User: Which surface does the binder cover on this target, a phosphoribosyltransferase domain-containing protein from the Parcubacteria group?

Target: MLEDFLTLLFPEHCIGCNKTGSALCAICERSITVKAHALGTTVATLFDYQNPLVKRALWALKYHRKRSLGKYFGIALYREFFKSVAQGNTRPKEAIVLVPVPSGKRALRLRGYNHSGVIAAAIVQAAKADGLVLELEANMLFKKRENEQQVEARTKTKRSENVAHVFGVRTGERIAGKTVVLVDDVITTGATIAEAKRALSEWKPRRILTVAVAH

Starting binder: DRLLRRMRFYLREMRRLDDFLRRAEHNPDVGFDELERVYRDHDRAWDRFVRELRRILREFERERR

The predicted pose of the binder on its target:
Amino acid sequence: MLEDFLTLLFPEHCIGCNKTGSALCAICERSITVKAHALGTTVATLFDYQNPLVKRALWALKYHRKRSLGKYFGIALYREFFKSVAQGNTRPKEAIVLVPVPSGKRALRLRGYNHSGVIAAAIVQAAKADGLVLELEANMLFKKRENEQQVEARTKTKRSENVAHVFGVRTGERIAGKTVVLVDDVITTGATIAEAKRALSEWKPRRILTVAVAH
Amino acid sequence: DRLLRRMRFYLREMRRLDDFLRRAEHNPDVGFDELERVYRDHDRAWDRFVRELRRILREFERERR
């Protein structure tokens, strides 16, 4: 009730053109060229990070007041990478589990907000509308505290080459034998994804794929 | 009434801050670092605003009892 009242008084405006009605209107959305890209065999990205509107929207998405941009990106990722699975006769027999990559500990967590989680939830909702059931493990992957990361990095550097173990896994047994799809906002070097894959692999998923909004 | 005046104050302040955010978003002279600060400050202001509105609403309920 309070939220409905505040939505009426403080409506969203398009980050591209400032028109009232949504955080990204249909016209500005259509101006973003899809540049679907495969990075190797297991990683897919939807947009070019150098597109100014994409970059601005991804920066704004980090903030709770702009979280509706995550719904847009999730729906866009669903359309490009998941919709054919919903329509095809070749749906995998194993469950598909979305695992958002957490934001940093110093990130904008004023309300426990994780923008990759919002993106992942939007993918699940879009899939449900098409009759495709996707599981969501919103909190499975988490960043360890900085002190723990620093201690582990020094230890791993002495025993393994240049790998920091920044992620922990909660309830990892829930992904055994399943297809895991990591969900993230931006992939730069892929180091974060490689770290996430390593952490999840000990729980024996059937495979680990990744989708991200931009590269 | 005192509670209504407090409520109007917070609503007007938050609208002013919301208008500021929209202008900054669409001002080509506002760089990336400044825009990040504007978003962060706006999120914090919104959290305070919602907390204050909830406090005022609880006070209305208490005074009616």
């Amino acid at each position: 009730m309070l939220e409905d009242f505040l939505t009426l008084l403080f409506p969203e405006h398009c980050i591209g053109c400032n028109k009232t009605g949504s955080a990204l209107c249909a016209i500005c959305e259509r101006s973003i060229t899809v540049k679907a890209h495969a990075l190797g065999t297991t990683v897919a990205t939807l947009f070019d990070y150098q597109n100014p509107l994409v970059k601005r929207a991804l920066w704004a998405l980090k903030y709770h007041r702009k979280r509706s941009l995550g719904k847009y990106f999730g729906i866009a990722l669903y359309r490009e990478f998941f919709k054919s699975v919903a329509q095809g006769n070749t749906r995998p027999k194993e469950a598909i589990v979305l695992v958002p990559v957490p934001s940093g500990k110093r990130a904008l967590r004023l309300r426990g907000y994780n923008h990759s989680g919002v993106i992942a939830a939007a993918i699940v909702q879009a899939a449900k509308a098409d009759g495709l059931v996707l599981e969501l493990e919103a909190n499975m992957l988490f960043k360890k505290r900085e002190n723990e990361q620093q201690v582990e990095a020094r230890t791993k550097t002495k025993r393994s080459e240049n790998v920091a173990h920044v992620f922990g896994v909660r309830t990892g047994e829930r992904i055994a034998g399943k297809t895991v799809v990591l969900v993230d906002d931006v992939i730069t070097t892929g180091a974060t994804i490689a770290e996430a894959k390593r952490a999840l692999s000990e729980w024996k998923p059937r495979r680990i794929l990744t989708v991200a909004v931009a590269h | 009434d005192r509670l209504l005046r407090r409520m109007r104050f917070y609503l007007r302040e938050m609208r002013r801050l919301d208008d500021f955010l929209r202008r900054a978003e669409h001002n080509p002279d506002v760089g990336f670092d400044e825009l990040e600060r504007v978003y962060r400050d706006h999120d914090r202001a919104w959290d305070r605003f919602v907390r204050e509105l909830r406090r005022i609403l609880r006070e209305f309920e208490r005074e009616r009892r």

Reply: It covers the target's first helix, the following loop from F10 to N18, and a stretch from R56 to K66 with aromatic and basic side chains. The binder is a 65-residue minibinder that lays two helices across this surface. Structures and binding changes alike are computed, not measured in a lab. Each candidate carries mutations to the template, the best binder so far.

User: Is predicted binding lost with L11N and R22E?

Reply: Yes, it declines sharply. In the template, binder L11 rests on target F10, and binder R22 on target H13. The candidate has no reliable placement on the target, so neither mutation can be singled out.

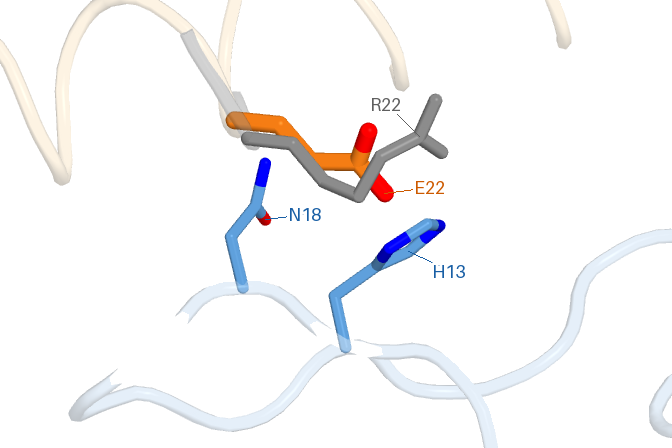
R22E near target H13 and N18, with the old side chain gray, the new one orange and target residues blue. Each close-up shows one of several predicted models, with close polar atoms joined by dashes; the text counts only contacts that most of the models share.

User: Tell me plainly whether R15K, R22E and F32N help or harm predicted binding.

Reply: They harm it. Binder K15 gains contact with target F10, and E22 hydrogen-bonds to target H13 and N18. But binder N32 only grazes target W59, which the phenylalanine packed against, and binder D43 and W46 lose contacts with target R65. Those losses may outweigh the gains.

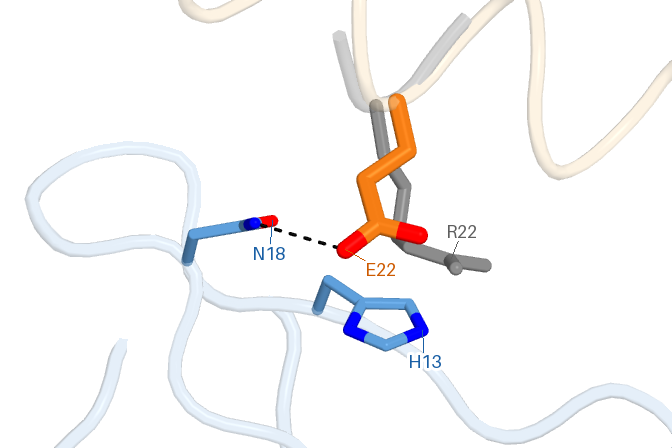
R22E near target H13 and N18.

User: Could D18Y and D43I give the binder a tighter predicted hold?

Reply: No, a far looser one, with no dependable bound structure. The template's D18 forms a salt bridge with target R65, and its D43 hydrogen-bonds to the backbone of target H64 and R65. Removing both acids from this basic patch may be the cost.

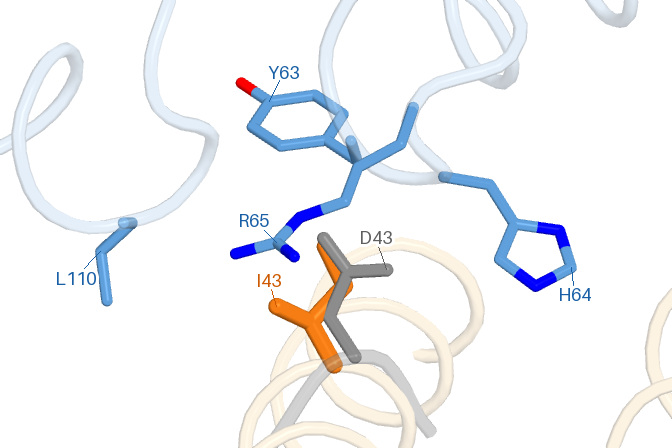
D43I near target Y63, H64, R65 and L110.

User: I was wondering whether R22K, H26L and R44F make this a weaker binder in the predictions.

Reply: Yes, a weaker binder. Its K22 hydrogen-bonds to target H13, and its F44 reaches target L110. However, binder H26 lay against target I15, C17 and N18 and hydrogen-bonded to the C14 backbone, whereas leucine keeps only N18.

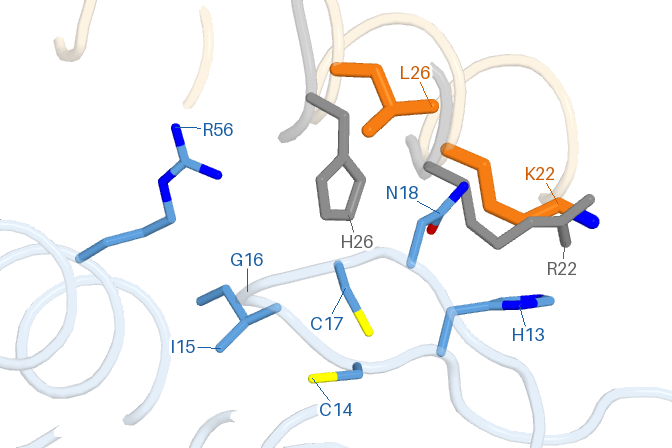
H26L and R22K near target H13 to N18 and R56.

User: Should R22F and D47N be avoided, going by the predictions?

Reply: As a pair, yes; predicted binding drops steeply. Binder R22 lay on target H13, and neutralizing binder D47 removes its salt bridge with target R111. The modelled complex is too uncertain to show what replaces them.

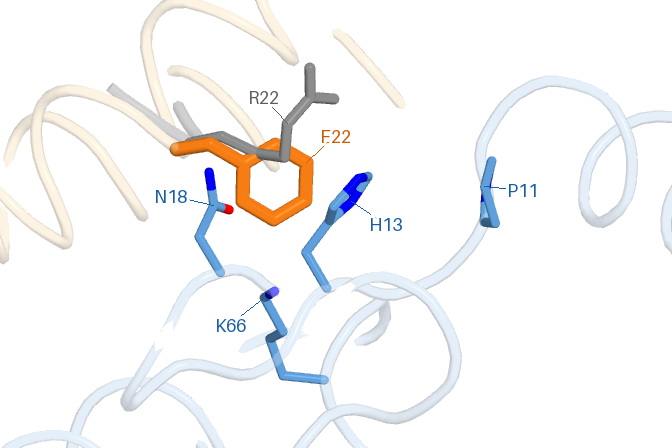
R22F near target P11, H13, N18 and K66.

User: Is predicted binding lost with R22K and H26Q?

Reply: Yes, it declines. Binder K22 still touches target H13, but Q26, like the leucine, holds only target N18. This suggests that a flat ring suits that loop, although both candidates also carry R22K.

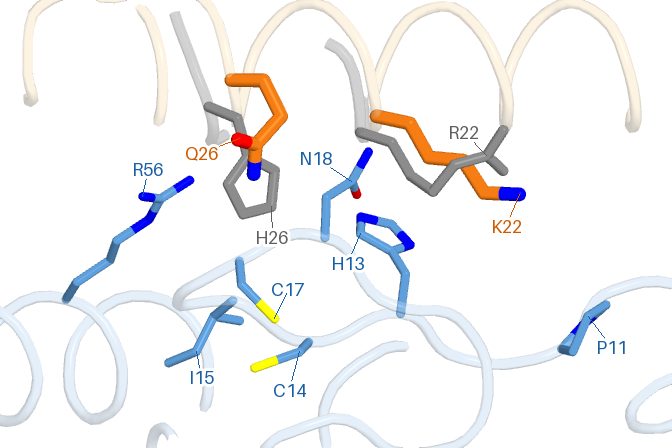
H26Q and R22K near target P11, H13, C14, I15, C17, N18 and R56.

User: Tell me plainly whether D43F, R44L and D47W help or harm predicted binding.

Reply: They harm it. Binder F43 touches target H64 but cannot make the aspartate's hydrogen bonds. Binder L44 and W47 find no lasting partner, and the salt bridge to target R111 is gone. Polar contacts seem to be traded for largely unused hydrophobic bulk.

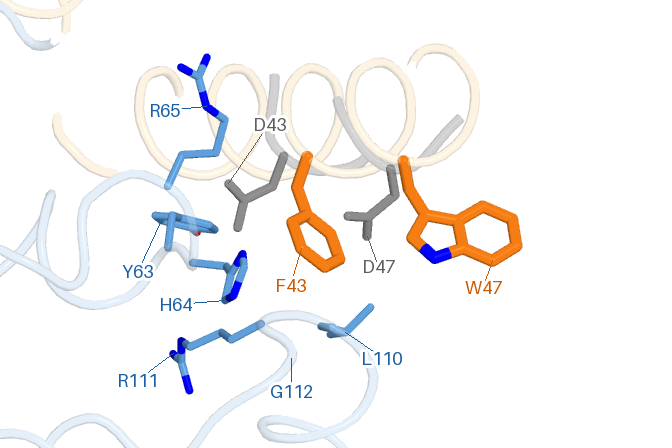
D43F and D47W near target Y63, H64, R65, L110, R111 and G112.

User: Could F32Y, Y39F and F49V tighten the predicted hold?

Reply: No, it is much looser, with no trustworthy placement. All three alter aromatic contacts: binder F32 on target W59, binder Y39 on target A60, Y63 and K66, and binder F49 on target L6 and F10. Which matters most is unresolved.

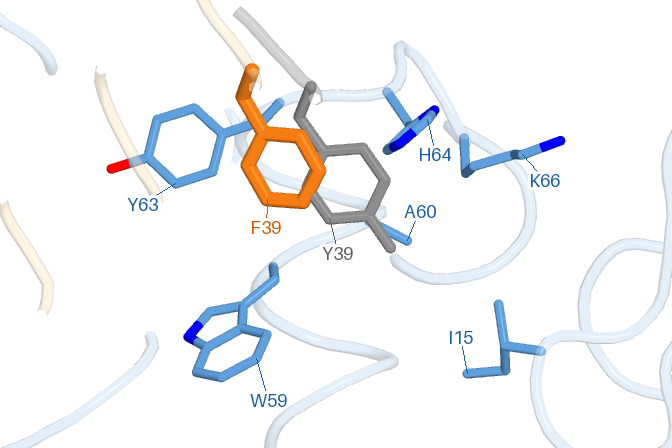
Y39F near target I15, W59, A60, Y63, H64 and K66.

User: I was wondering whether E25L and D43K make for a weaker predicted binder.

Reply: Yes, much weaker. Binder L25 packs against target I15 and W59, but the glutamate's links to target R56 and K66 disappear. Binder K43 leaves target Y63, H64 and R65 for L110. Adding net positive charge beside a basic surface probably hurts too.

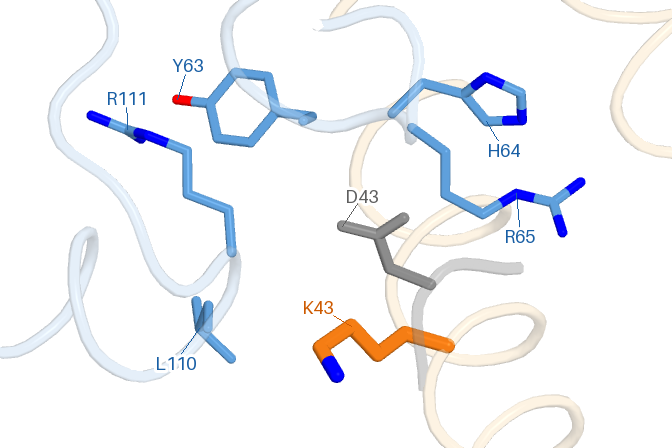
D43K near target Y63, H64, R65, L110 and R111.

User: Do the predictions say to avoid R22Y, R40K and D43G?

Reply: No, they boost predicted binding, and this candidate becomes the template. Binder Y22 moves from target H13 to N18, K40 settles on target Y63, and G43 only brushes target Y63 and H64. The whole binder shifts, gaining contacts with target L9, P52 and W59 while losing the salt bridges from its D18 and E25 and the hydrogen bond from its H26. Glycine may make room for that shift, but its effect isn't isolated.

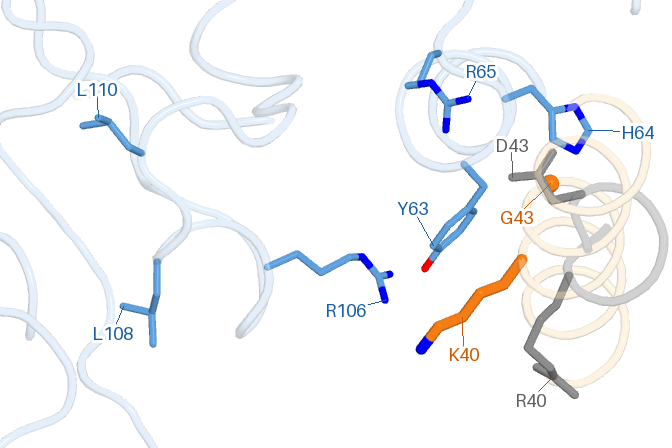
D43G and R40K near target Y63, H64, R65, R106, L108 and L110.

User: Is predicted binding lost with D18Y, F20Y and F32D?

Reply: No, it's gained, and all three carry forward. Binder Y18 keeps target F10, adds P11 and hydrogen-bonds to that proline's backbone. Binder D32 gives up target P52 but forms a salt bridge with K55, while binder Y20 stays off the interface. D18Y fared badly alongside D43I, but this template's D18 has already lost its salt bridge, so replacing it may cost less.

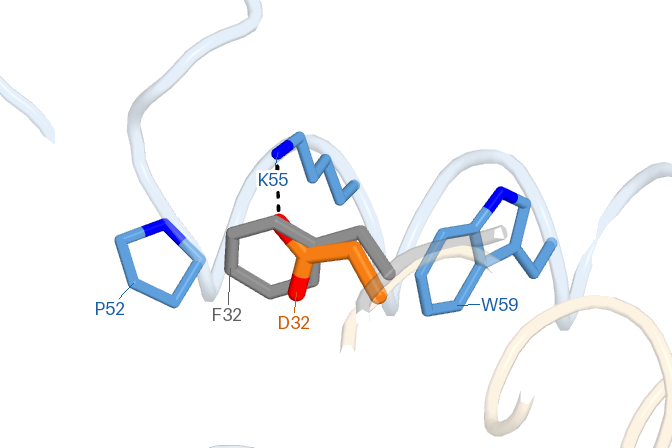
F32D near target P52, K55 and W59.

User: Tell me plainly whether E25T and H26F help or harm predicted binding.

Reply: They help, giving a new template. Binder H26 had been left barely reaching target N18, whereas F26 spreads across target I15, G16, C17 and N18, again suggesting that a ring fits here. Binder T25 loses a hydrogen bond to target H13, but keeps the backbone bond to target R56 and now packs against it. Binder Y22 gains a hydrogen bond to the target's H13 backbone.

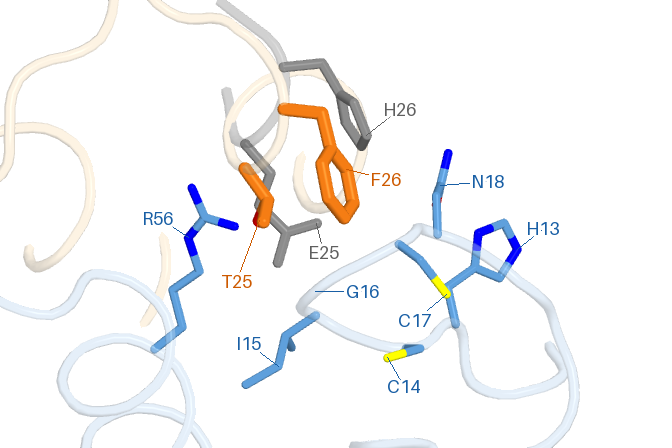
H26F and E25T near target H13 to N18 and R56.

User: Could E36K and L53K give a tighter predicted hold?

Reply: No, a far looser one. Binder K36 still lies on target W59 and Y63 but lacks the glutamate's hydrogen bond to Y63. Binder K53 stays on target L2 and pairs with E3, while binder R54 loses its own bridge to E3, so the new pairing looks like a mere swap. Binder Y39 also loses its backbone hydrogen bond with target H64.

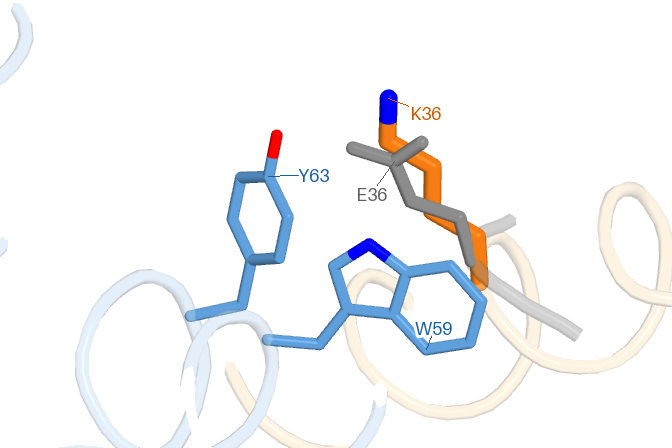
E36K near target W59 and Y63.

User: I was wondering whether L21I, F26W and L57W weaken the predicted binding.

Reply: Yes, greatly. Binder I21 keeps target H64, but W26 loses target I15, and W57 moves from target L2 to M1. Binder T25 also loses its hydrogen bond to target R56, and binder L53 comes off target L2. The tryptophans may be too large for these sites.

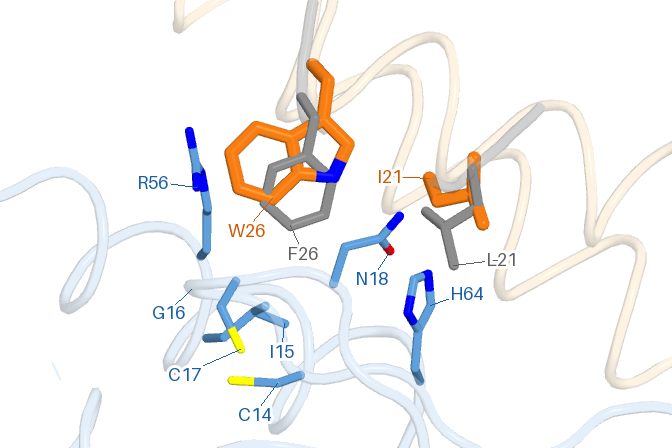
F26W and L21I near target C14 to N18, R56 and H64.

User: Should L35F and G43A be avoided, on the predictions?

Reply: Together, yes; predicted binding drops heavily. Binder F35 adds target R56 to its W59 contact, and A43 meets target Y63. Yet binder T25 stops packing against target R56, and binder Y22 loses its backbone bond with target H13. The extra bulk may nudge the first helix away.

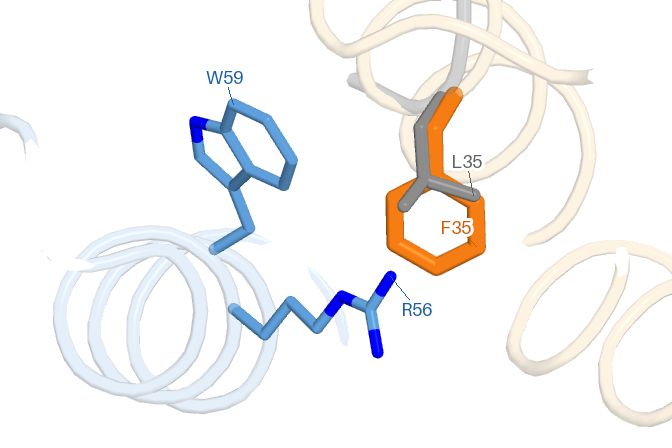
L35F near target R56 and W59.

User: Is predicted binding lost with L35M and Y39R?

Reply: Yes, it declines severely, leaving no convincing complex. Binder L35 and Y39 both lay on target W59, with Y39 also engaging A60 and H64. Arginine plausibly fits poorly in a site that held a ring, though the methionine may contribute.

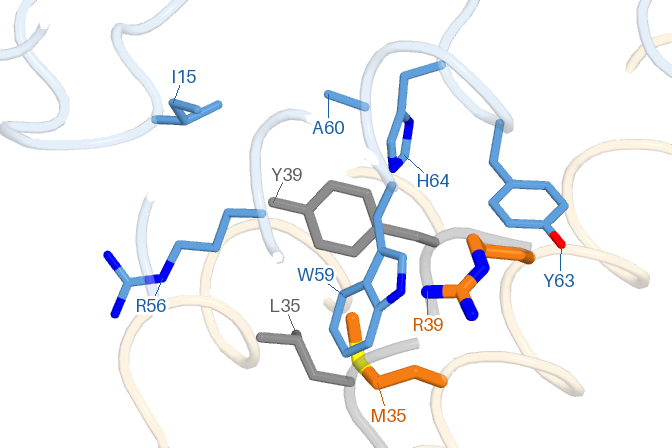
Y39R and L35M near target I15, R56, W59, A60, Y63 and H64.

User: Tell me plainly whether E36I and D47E help or harm predicted binding.

Reply: They harm it badly. Binder E47 keeps the salt bridge that this template's D47 makes with target R65. Binder I36 stays on target W59 and Y63 but, like the lysine, makes no hydrogen bond to Y63, which hints that this bond matters. Binder M14 also comes off target L6, and binder L21 off target H64.

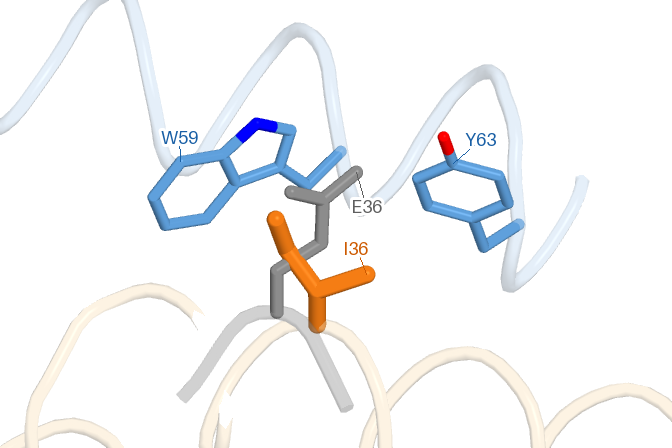
E36I near target W59 and Y63.

User: Could L11I, G43Q and L57V give a tighter predicted hold?

Reply: No, a much looser one. Binder I11 gains target L9 and Q43 gains target Y63, but the shorter V57 no longer reaches target L2. Binder Y18 also loses its packing on target P11 and its hydrogen bond to H13. As with alanine, a side chain at binder position 43 may disturb the shifted arrangement.

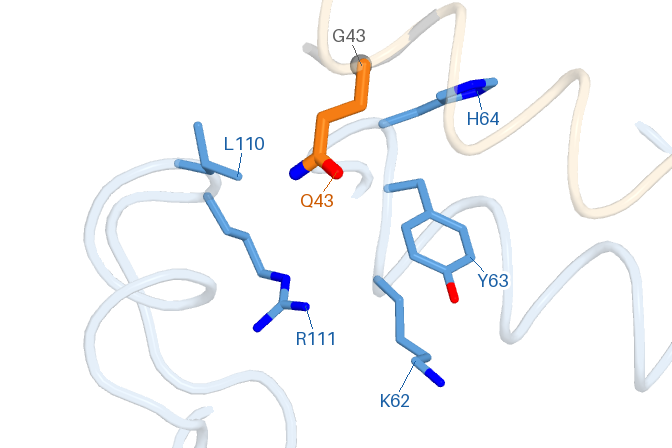
G43Q near target K62, Y63, H64, L110 and R111.

User: Which design comes out best overall?

Reply: The template carrying D18Y, F20Y, R22Y, E25T, H26F, F32D, R40K and D43G. It is predicted to bind far better than the start, with a confidently modelled interface.

Final binder: DRLLRRMRFYLREMRRLYDYLYRATFNPDVGDDELERVYKDHGRAWDRFVRELRRILREFERERR

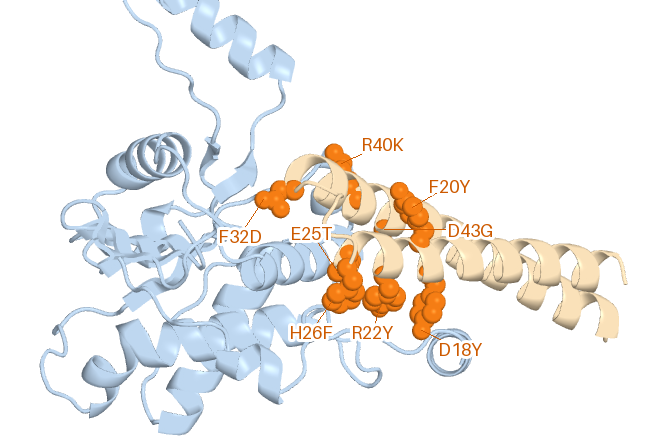
The final complex, with the target pale blue, the binder pale orange and side chains that differ from the start as orange spheres.

User: What does this target want from a binder?

Reply: Mutations came in groups, so single-position preferences are inferences. Along the target's F10 to N18 loop, the predictions favor aromatic rings: hydrogen-bonding tyrosines at binder positions 18 and 22, and phenylalanine at 26. Binder T25 sits beside them against target R56. Around target W59, Y63 and H64, they favor binder L35, Y39 and a hydrogen-bonding E36, with K40 alongside and glycine at 43.

The target's first helix and F10 take hydrophobic side chains, supplied by binder M14, W46, L53 and L57. Complementary charges complete the interface, with binder D32 pairing with target K55, binder D47 with target R65, and binder R54 with target E3.

The predictions disfavor candidates that enlarge binder positions 26, 35 or 43 in the final design, replace its Y39, E36 or L57, or swap acids for lysines near the target's basic surface.